# Editing an antibody Fv against a phasin

The target is a phasin protein from Rhizobiaceae: MSDVTSGQEARSVVSFFPLAWRQDLVKRSAIALDNHHGNAAIDFWRNTCRDLGAELIARGCPEEEMRLQILDFQAAVQVELLEMHRAELARG

The starting Fv, numbered sequentially along each chain, is: VH: EVKLVESGGGLVKPGGSLKLSCAASGFTLLVYEMSWVRQTADKRLEWVASIVNYDITVYSGSVKGRFTISRDIARNILYLQMSSLRSEDTAMYYCARLPFFFFDDQYWGQGTLVTVSA VL: DVVVTQTPLSLPVSLGDQASISCRSSQSLDSSYGLTNLEWYLQKPGQSPKLLIYKVDSRASGVPDRFSGSGSGTDFTLKISRVEAEDLGVYYCFQQRGTPLTFGGGTKLEIK

Computed backbone of the complex, before any changes:
Amino acid sequence: MSDVTSGQEARSVVSFFPLAWRQDLVKRSAIALDNHHGNAAIDFWRNTCRDLGAELIARGCPEEEMRLQILDFQAAVQVELLEMHRAELARG
Amino acid sequence: EVKLVESGGGLVKPGGSLKLSCAASGFTLLVYEMSWVRQTADKRLEWVASIVNYDITVYSGSVKGRFTISRDIARNILYLQMSSLRSEDTAMYYCARLPFFFFDDQYWGQGTLVTVSA
Amino acid sequence: DVVVTQTPLSLPVSLGDQASISCRSSQSLDSSYGLTNLEWYLQKPGQSPKLLIYKVDSRASGVPDRFSGSGSGTDFTLKISRVEAEDLGVYYCFQQRGTPLTFGGGTKLEIK
């Protein structure tokens, strides 16, 4: 344990609105990702996650919290993509 | 404890097929980008393929159309299906979770040897 | 495609010497917010590669401070201030700016 973790309570009172709860961002990201193919899709995805993570760090988000935020965001986009695909199959 | 364990390597003739497995423990494959990286006898490293969430895949030009990366989330296993194998595919194949640039965590398996020889 | 080129390919040193390894990229590795996706790996005999440096100059957990990375754009350097026996092996630079992801050709650090 480091002195940083002993100050965890002070840093945890500075909370960031979860990326995964930003519905507009999650939906826009899923739509944008769905519109890319091959290398372009993976490069878009990497850049989206890198940009969001860098923005959190610039605003003072602790690195471990930023990591968890990006993981949760990735899961939310995955759920959105699966829902979009299910809706497409339902339209036939 | 994070571990990656490759298996499925072996001797195969040119034109043949082989399926590699990588059993992951200590984390879920669901959200992490996973990669196959190979190392030839001259010690050169070559990225082979990656898979990210939603099974978005990307391949090096040398294997595109012949190799397929995939995963079984329920079993937490990463796969590399290799087809139309050539002698230049002979290498030690590593399963890796490469660092994402905000994370310094990285994990490589021990590797599994694939030999393509007549 | 982004090509990264390492020099030298072989680097004989005496223990305690400073060592310097260069990595040059065919395209800038700089990205949004100024973050640069250049990593350095060490592979010791009989082992898998292990991360030394990420983001050009950030040491991975457990890496001694005698290892330092520097550079920007297309030119990057790994320095070892005082080579120890456990530092011997093959060093690789690696770019993750875009796919295909590419490794340098390797630099073998060995004792004279």

All structures and outcomes here are computed predictions, untested by experiment.

## Variant 1

Heavy-chain Leu30 to Val, Phe101 to Asp and Phe102 to Ile are together expected to leave affinity about the same. Asp101 adds a salt bridge to target Arg50, while Val30 loses target Gln78. Position 102 trades packing on target Arg50, Gly53, Ala54 and Met66 for Ile57. The charge pair may offset the lost packing. The starting design remains the template, the best so far, which only an improvement replaces.

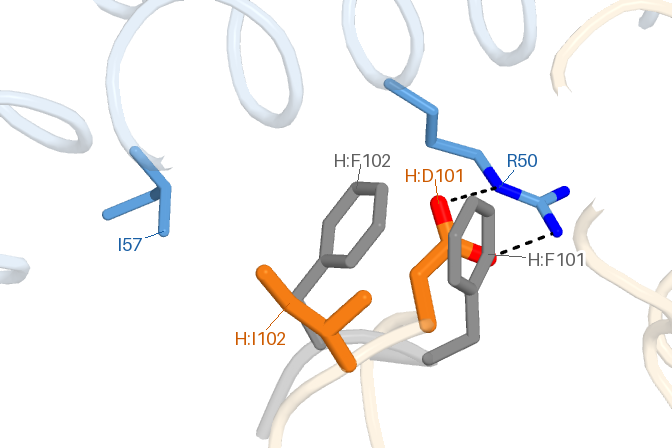
Heavy-chain Phe101 to Asp and Phe102 to Ile are overlaid near target Arg50 and Ile57, with old side chains gray, new ones orange and target residues blue. Each close-up shows one of several predicted models, with close polar atoms joined by dashes; the text follows the consensus of the predictions, so the two can differ.

## Variant 2

The heavy-chain Val31 to Leu variant is predicted to bind about as well as the template. Valine rests against target Leu71 and Ala75, the longer leucine against Ala75 alone, so either aliphatic shape seems acceptable.

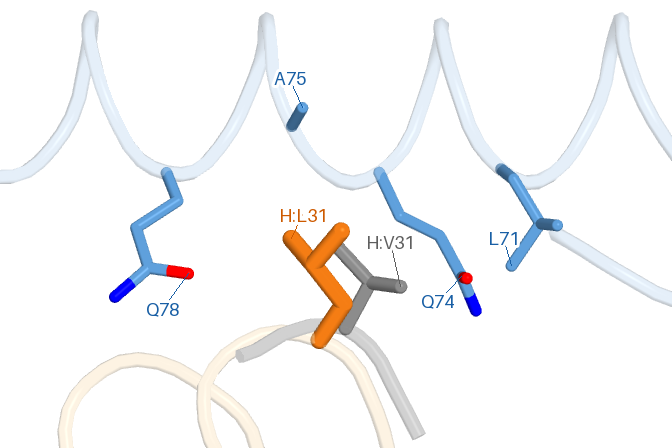
Heavy-chain Val31 to Leu is shown with target Leu71, Gln74, Ala75 and Gln78.

## Variant 3

Relative to the template, light-chain Tyr33 to Ile hardly alters the modelled association. Isoleucine keeps the packing on target Asp51 but loses Ala54, and light-chain Leu101 loosens from target Arg46. The aromatic ring appears dispensable.

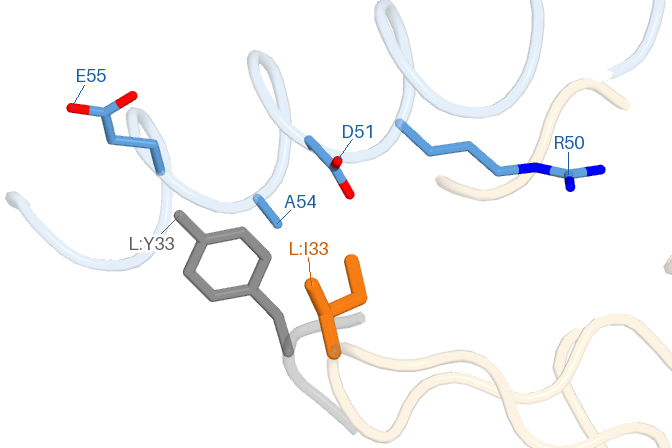
Light-chain Tyr33 to Ile is shown with target Arg50, Asp51, Ala54 and Glu55.

## Variant 4

Following heavy-chain Leu30 to Ile, the Fv is predicted to bind about as strongly as before. Position 30 leaves target Gln78, heavy-chain Tyr32 leaves target Leu71, and light-chain Leu101 loosens from target Arg46. None of these contacts seems essential.

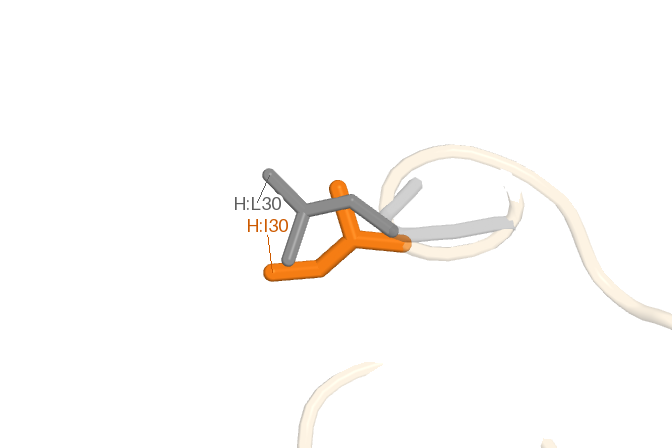
Heavy-chain Leu30 to Ile is shown as an overlay.

## Variant 5

Heavy-chain Phe101 to Tyr with light-chain Gln96 to Asn makes the predicted interaction stronger. Tyr101 gives up packing on target Arg50, and light-chain Leu101 loosens from target Arg46. The shorter Asn96 preserves the hydrogen bonds to both arginines. These contacts do not explain the gain, and neither edit can be credited alone. Both enter the template.

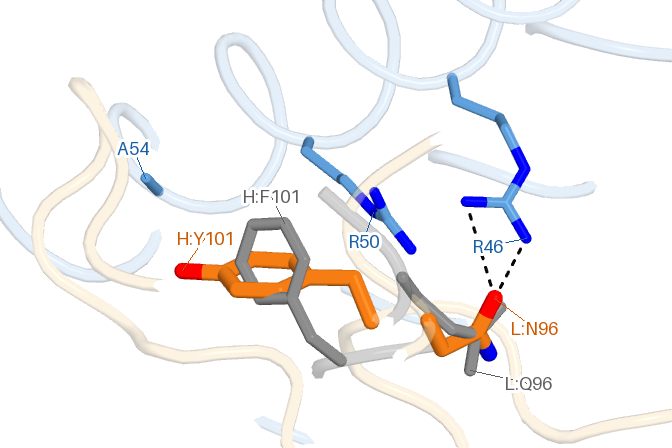
Light-chain Gln96 to Asn and heavy-chain Phe101 to Tyr are shown with target Arg46, Arg50 and Ala54.

## Variant 6

With heavy-chain Tyr101 to Lys and Phe102 to Trp, the Fv is predicted to associate far less readily. In the template, Tyr101 has no steady partner and Phe102 lies against target Gly53 and Met66. The variant cannot be placed reliably. Lysine may repel the nearby target arginines, or tryptophan may be too bulky.

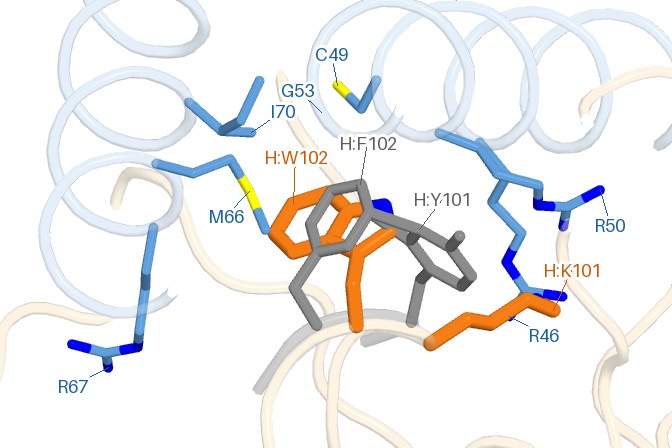
Heavy-chain Tyr101 to Lys and Phe102 to Trp are shown with target Arg46, Arg50, Gly53 and Met66.

## Variant 7

Heavy-chain Phe102 to Met and Gln106 to Met, with light-chain Asn96 to Asp, are expected to leave affinity intact. Met102 loses target Gly53 and Met66, and position 106 stays unengaged. Asp96 replaces hydrogen bonds to target Arg46 and Arg50 with a salt bridge to Arg50. Among other shifts, heavy-chain Phe100 moves from target Arg46 and Cys49 to Ile70. Gains and losses plausibly cancel.

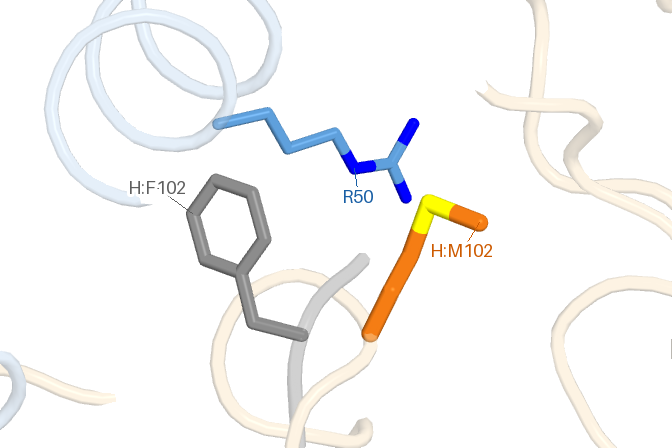
Heavy-chain Phe102 to Met is overlaid near target Arg50.

## Variant 8

The variant carrying heavy-chain Phe102 to Met, Phe103 to Val and Asp105 to Leu is computed to bind much like the template. Met102 retains target Met66, Val103 keeps target Arg67 and adds Glu63, and position 105 remains without a partner. Smaller hydrophobic groups apparently serve at 102 and 103.

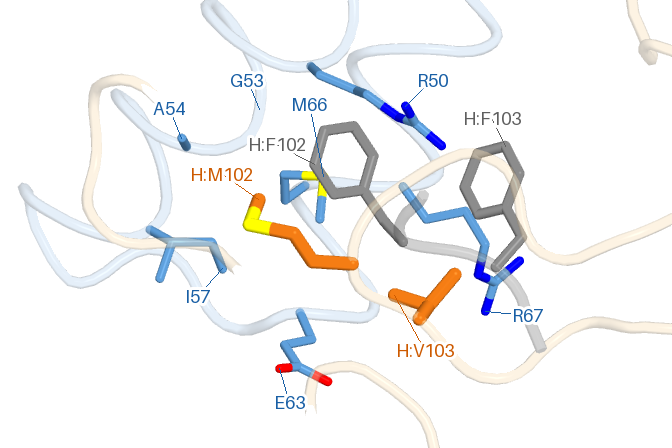
Heavy-chain Phe102 to Met and Phe103 to Val are shown with target Glu63, Met66 and Arg67.

## Variant 9

Relative to the template, heavy-chain Val52 to Ser and Val58 to Lys, with light-chain Gly98 to Ala, greatly weaken the predicted association. The template's valines cover target Asn39, Ile42 and Trp45, while Gly98 grazes target Asp43 and Arg46. No dependable pose emerges for the variant. Polar replacements probably suit this largely hydrophobic patch poorly, though Ala98 may contribute.

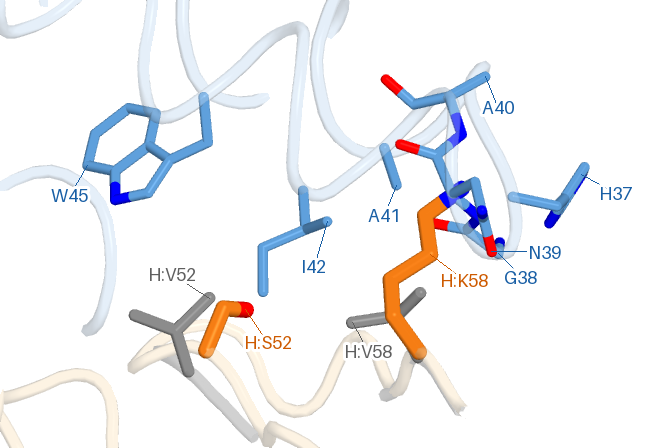
Heavy-chain Val52 to Ser and Val58 to Lys are laid onto the template's pose near target Asn39, Ile42 and Trp45.

## Variant 10

Following heavy-chain Glu33 to Gly and Asp104 to Ile, the Fv is predicted to bind far more weakly. In the template, Glu33 forms a salt bridge with target Arg46, whereas Asp104 has no steady partner. Losing the bridge is the likelier cause, but the edits are not separated and the new pose is uncertain.

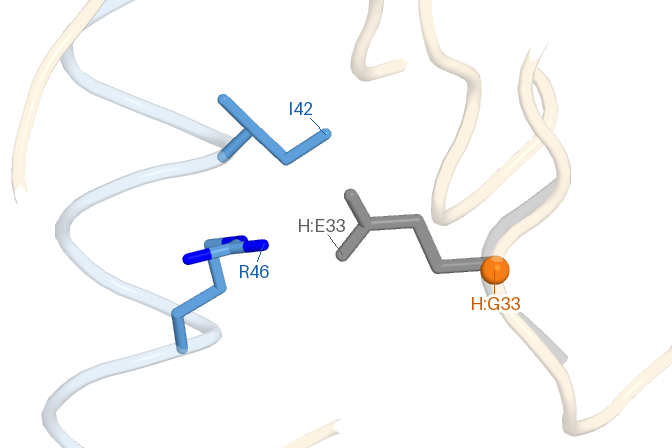
Heavy-chain Glu33 to Gly is laid onto the template's pose near target Ile42 and Arg46.

## Variant 11

Light-chain Tyr33 to Asn makes the modelled interaction stronger. In the current template, tyrosine packs against and hydrogen-bonds to target Arg50; asparagine instead hydrogen-bonds to target Asp51. Since isoleucine is neutral here on the starting design, the polar contact seems a better explanation than removal of the ring. Asn33 joins the template.

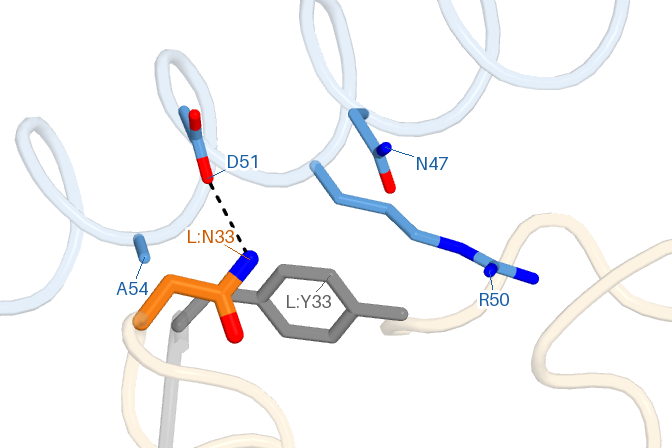
Light-chain Tyr33 to Asn is shown with target Asn47, Arg50, Asp51 and Ala54.

## Variant 12

With heavy-chain Leu30 to Arg, the Fv is expected to associate less readily. Packing moves from target Gln78 to Leu71. Valine and isoleucine lose the Gln78 contact without an evident penalty, so the cost may come from setting a long, charged group beside a hydrophobic residue.

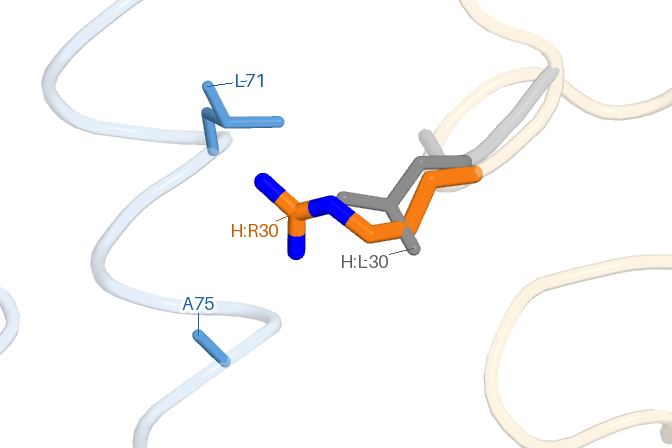
Heavy-chain Leu30 to Arg is overlaid near target Leu71 and Ala75.

## Variant 13

Heavy-chain Leu30 to Tyr and Thr57 to Gln are expected to lower affinity. Tyr30 keeps the packing on target Gln78 and adds a hydrogen bond to it, while position 57 only brushes target Gly38 before and after. The contacts leave the decline unexplained.

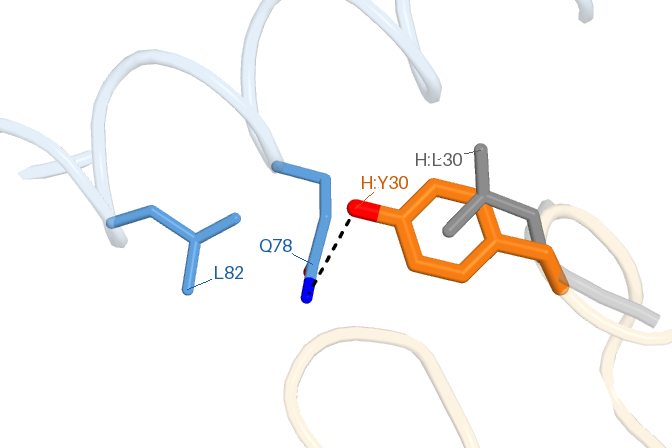
Heavy-chain Leu30 to Tyr is shown with target Gln78 and Leu82.

## Variant 14

The variant combining heavy-chain Val31 to Leu with light-chain Gly98 to Lys and Leu101 to Ile is predicted to bind better. Leu31 keeps target Ala75 but loses Gln74, Lys98 has no steady partner, and Ile101 still only grazes target Arg46.

Elsewhere, heavy-chain Glu33, Val58 and Tyr101 gain packing on target Ile42, Gly38 and Arg46, respectively, while light-chain Asn96 loses a hydrogen bond to that arginine. The benefit may be an indirect settling of the interface, attributable to no single edit. All three enter the template.

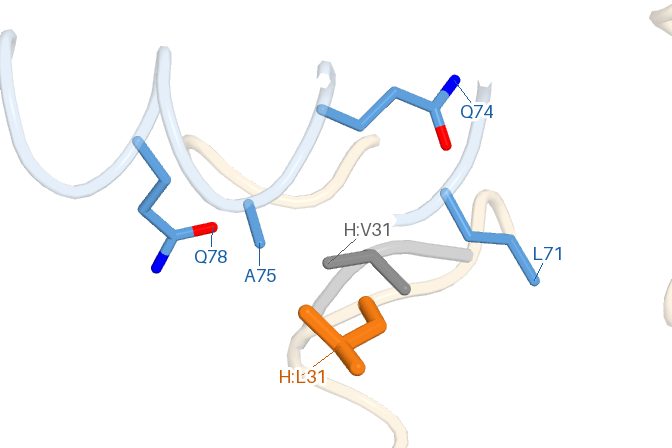
Heavy-chain Val31 to Leu is shown with target Leu71, Gln74, Ala75 and Gln78.

## Variant 15

Relative to this template, heavy-chain Leu30 to Arg weakens the predicted association. Arginine leaves target Gln78 and finds no steady replacement. Heavy-chain Glu33, Val58 and Phe103 also lose packing on target Ile42, Gly38 and Ile70, respectively. Arginine thus seems unsuitable here whether or not it reaches target Leu71, perhaps through its length or charge.

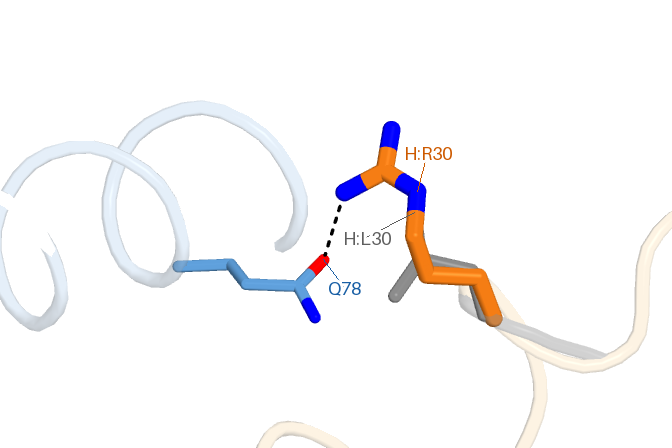
Heavy-chain Leu30 to Arg is shown with target Gln78.

## Variant 16

Following heavy-chain Phe100 to Tyr and light-chain Asn37 to Asp, the Fv is computed to bind more weakly. Tyr100 still lies against target Arg46 but loses the backbone hydrogen bond to Arg50. Asp37, like asparagine, merely brushes target Arg50, while light-chain Arg97 now brings a like charge close to it. These changes may outweigh a new hydrogen bond from heavy-chain Tyr54 to the backbone of target Gln74.

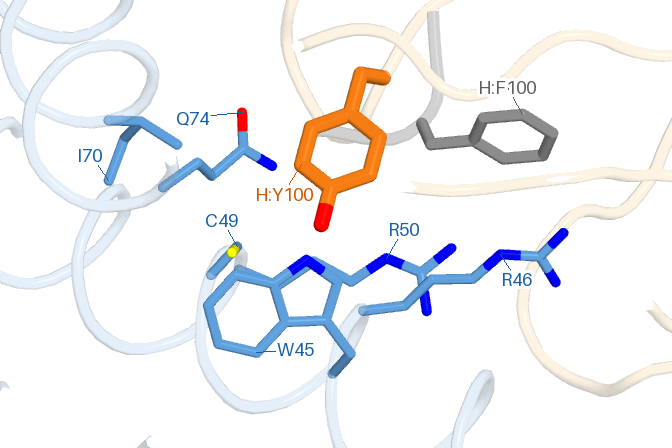
Heavy-chain Phe100 to Tyr is shown with target Trp45, Arg46, Cys49 and Arg50.

## Variant 17

Light-chain Tyr54 to Asn makes the predicted interaction far weaker. This framework tyrosine packs against and hydrogen-bonds to target Glu63; asparagine, probably too short, does neither. Heavy-chain Leu30, Glu33 and Tyr101 also lose packing, suggesting that the tyrosine helps orient the whole Fv.

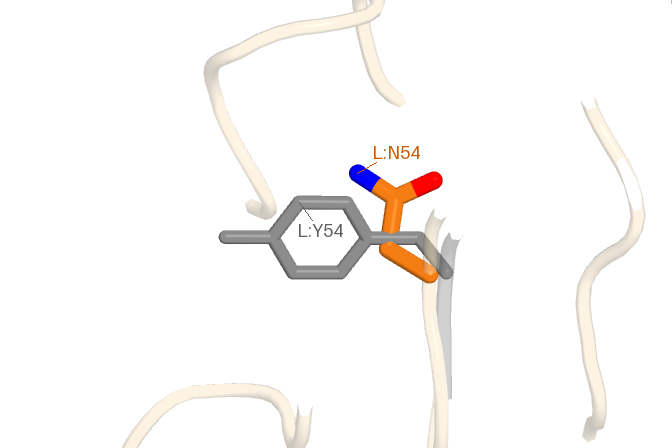
Light-chain Tyr54 to Asn is shown as an overlay.

## What the target wants from a binder

The best design is variant 14, carrying heavy-chain Val31 to Leu and Phe101 to Tyr, and light-chain Tyr33 to Asn, Gln96 to Asn, Gly98 to Lys and Leu101 to Ile. It is predicted to bind far better than the start, with moderate confidence in its interface.

Its sequence is: VH: EVKLVESGGGLVKPGGSLKLSCAASGFTLLLYEMSWVRQTADKRLEWVASIVNYDITVYSGSVKGRFTISRDIARNILYLQMSSLRSEDTAMYYCARLPFYFFDDQYWGQGTLVTVSA VL: DVVVTQTPLSLPVSLGDQASISCRSSQSLDSSNGLTNLEWYLQKPGQSPKLLIYKVDSRASGVPDRFSGSGSGTDFTLKISRVEAEDLGVYYCFQNRKTPITFGGGTKLEIK

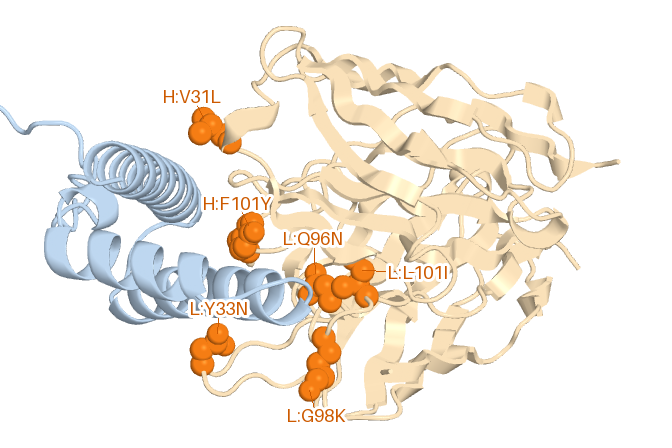
The final complex shows the target in pale blue, the Fv in pale orange and the changed side chains as orange spheres.

The predictions favor polar partners for the target's charges: an acid at heavy-chain 33 for target Arg46, short amides at light-chain 96 and 33 for target Arg50 and Asp51, and tyrosine at light-chain 54 for target Glu63. Of these, only light-chain Asn33 and Tyr54 are supported by single edits.

They also favor hydrophobic heavy-chain residues 52 and 58 over target Ile42 and Trp45, and a modest aliphatic group at heavy-chain 30 and 31. Aromatic heavy-chain residues 100 to 103 cover the helical surface around target Arg46, Arg50 and Met66, although 102 and 103 accept smaller hydrophobic groups.

The predictions disfavor arginine at heavy-chain 30 and asparagine at light-chain 54. Combined edits also caution against removing heavy-chain Glu33, making heavy-chain 52 and 58 polar, and pairing heavy-chain Lys101 with Trp102.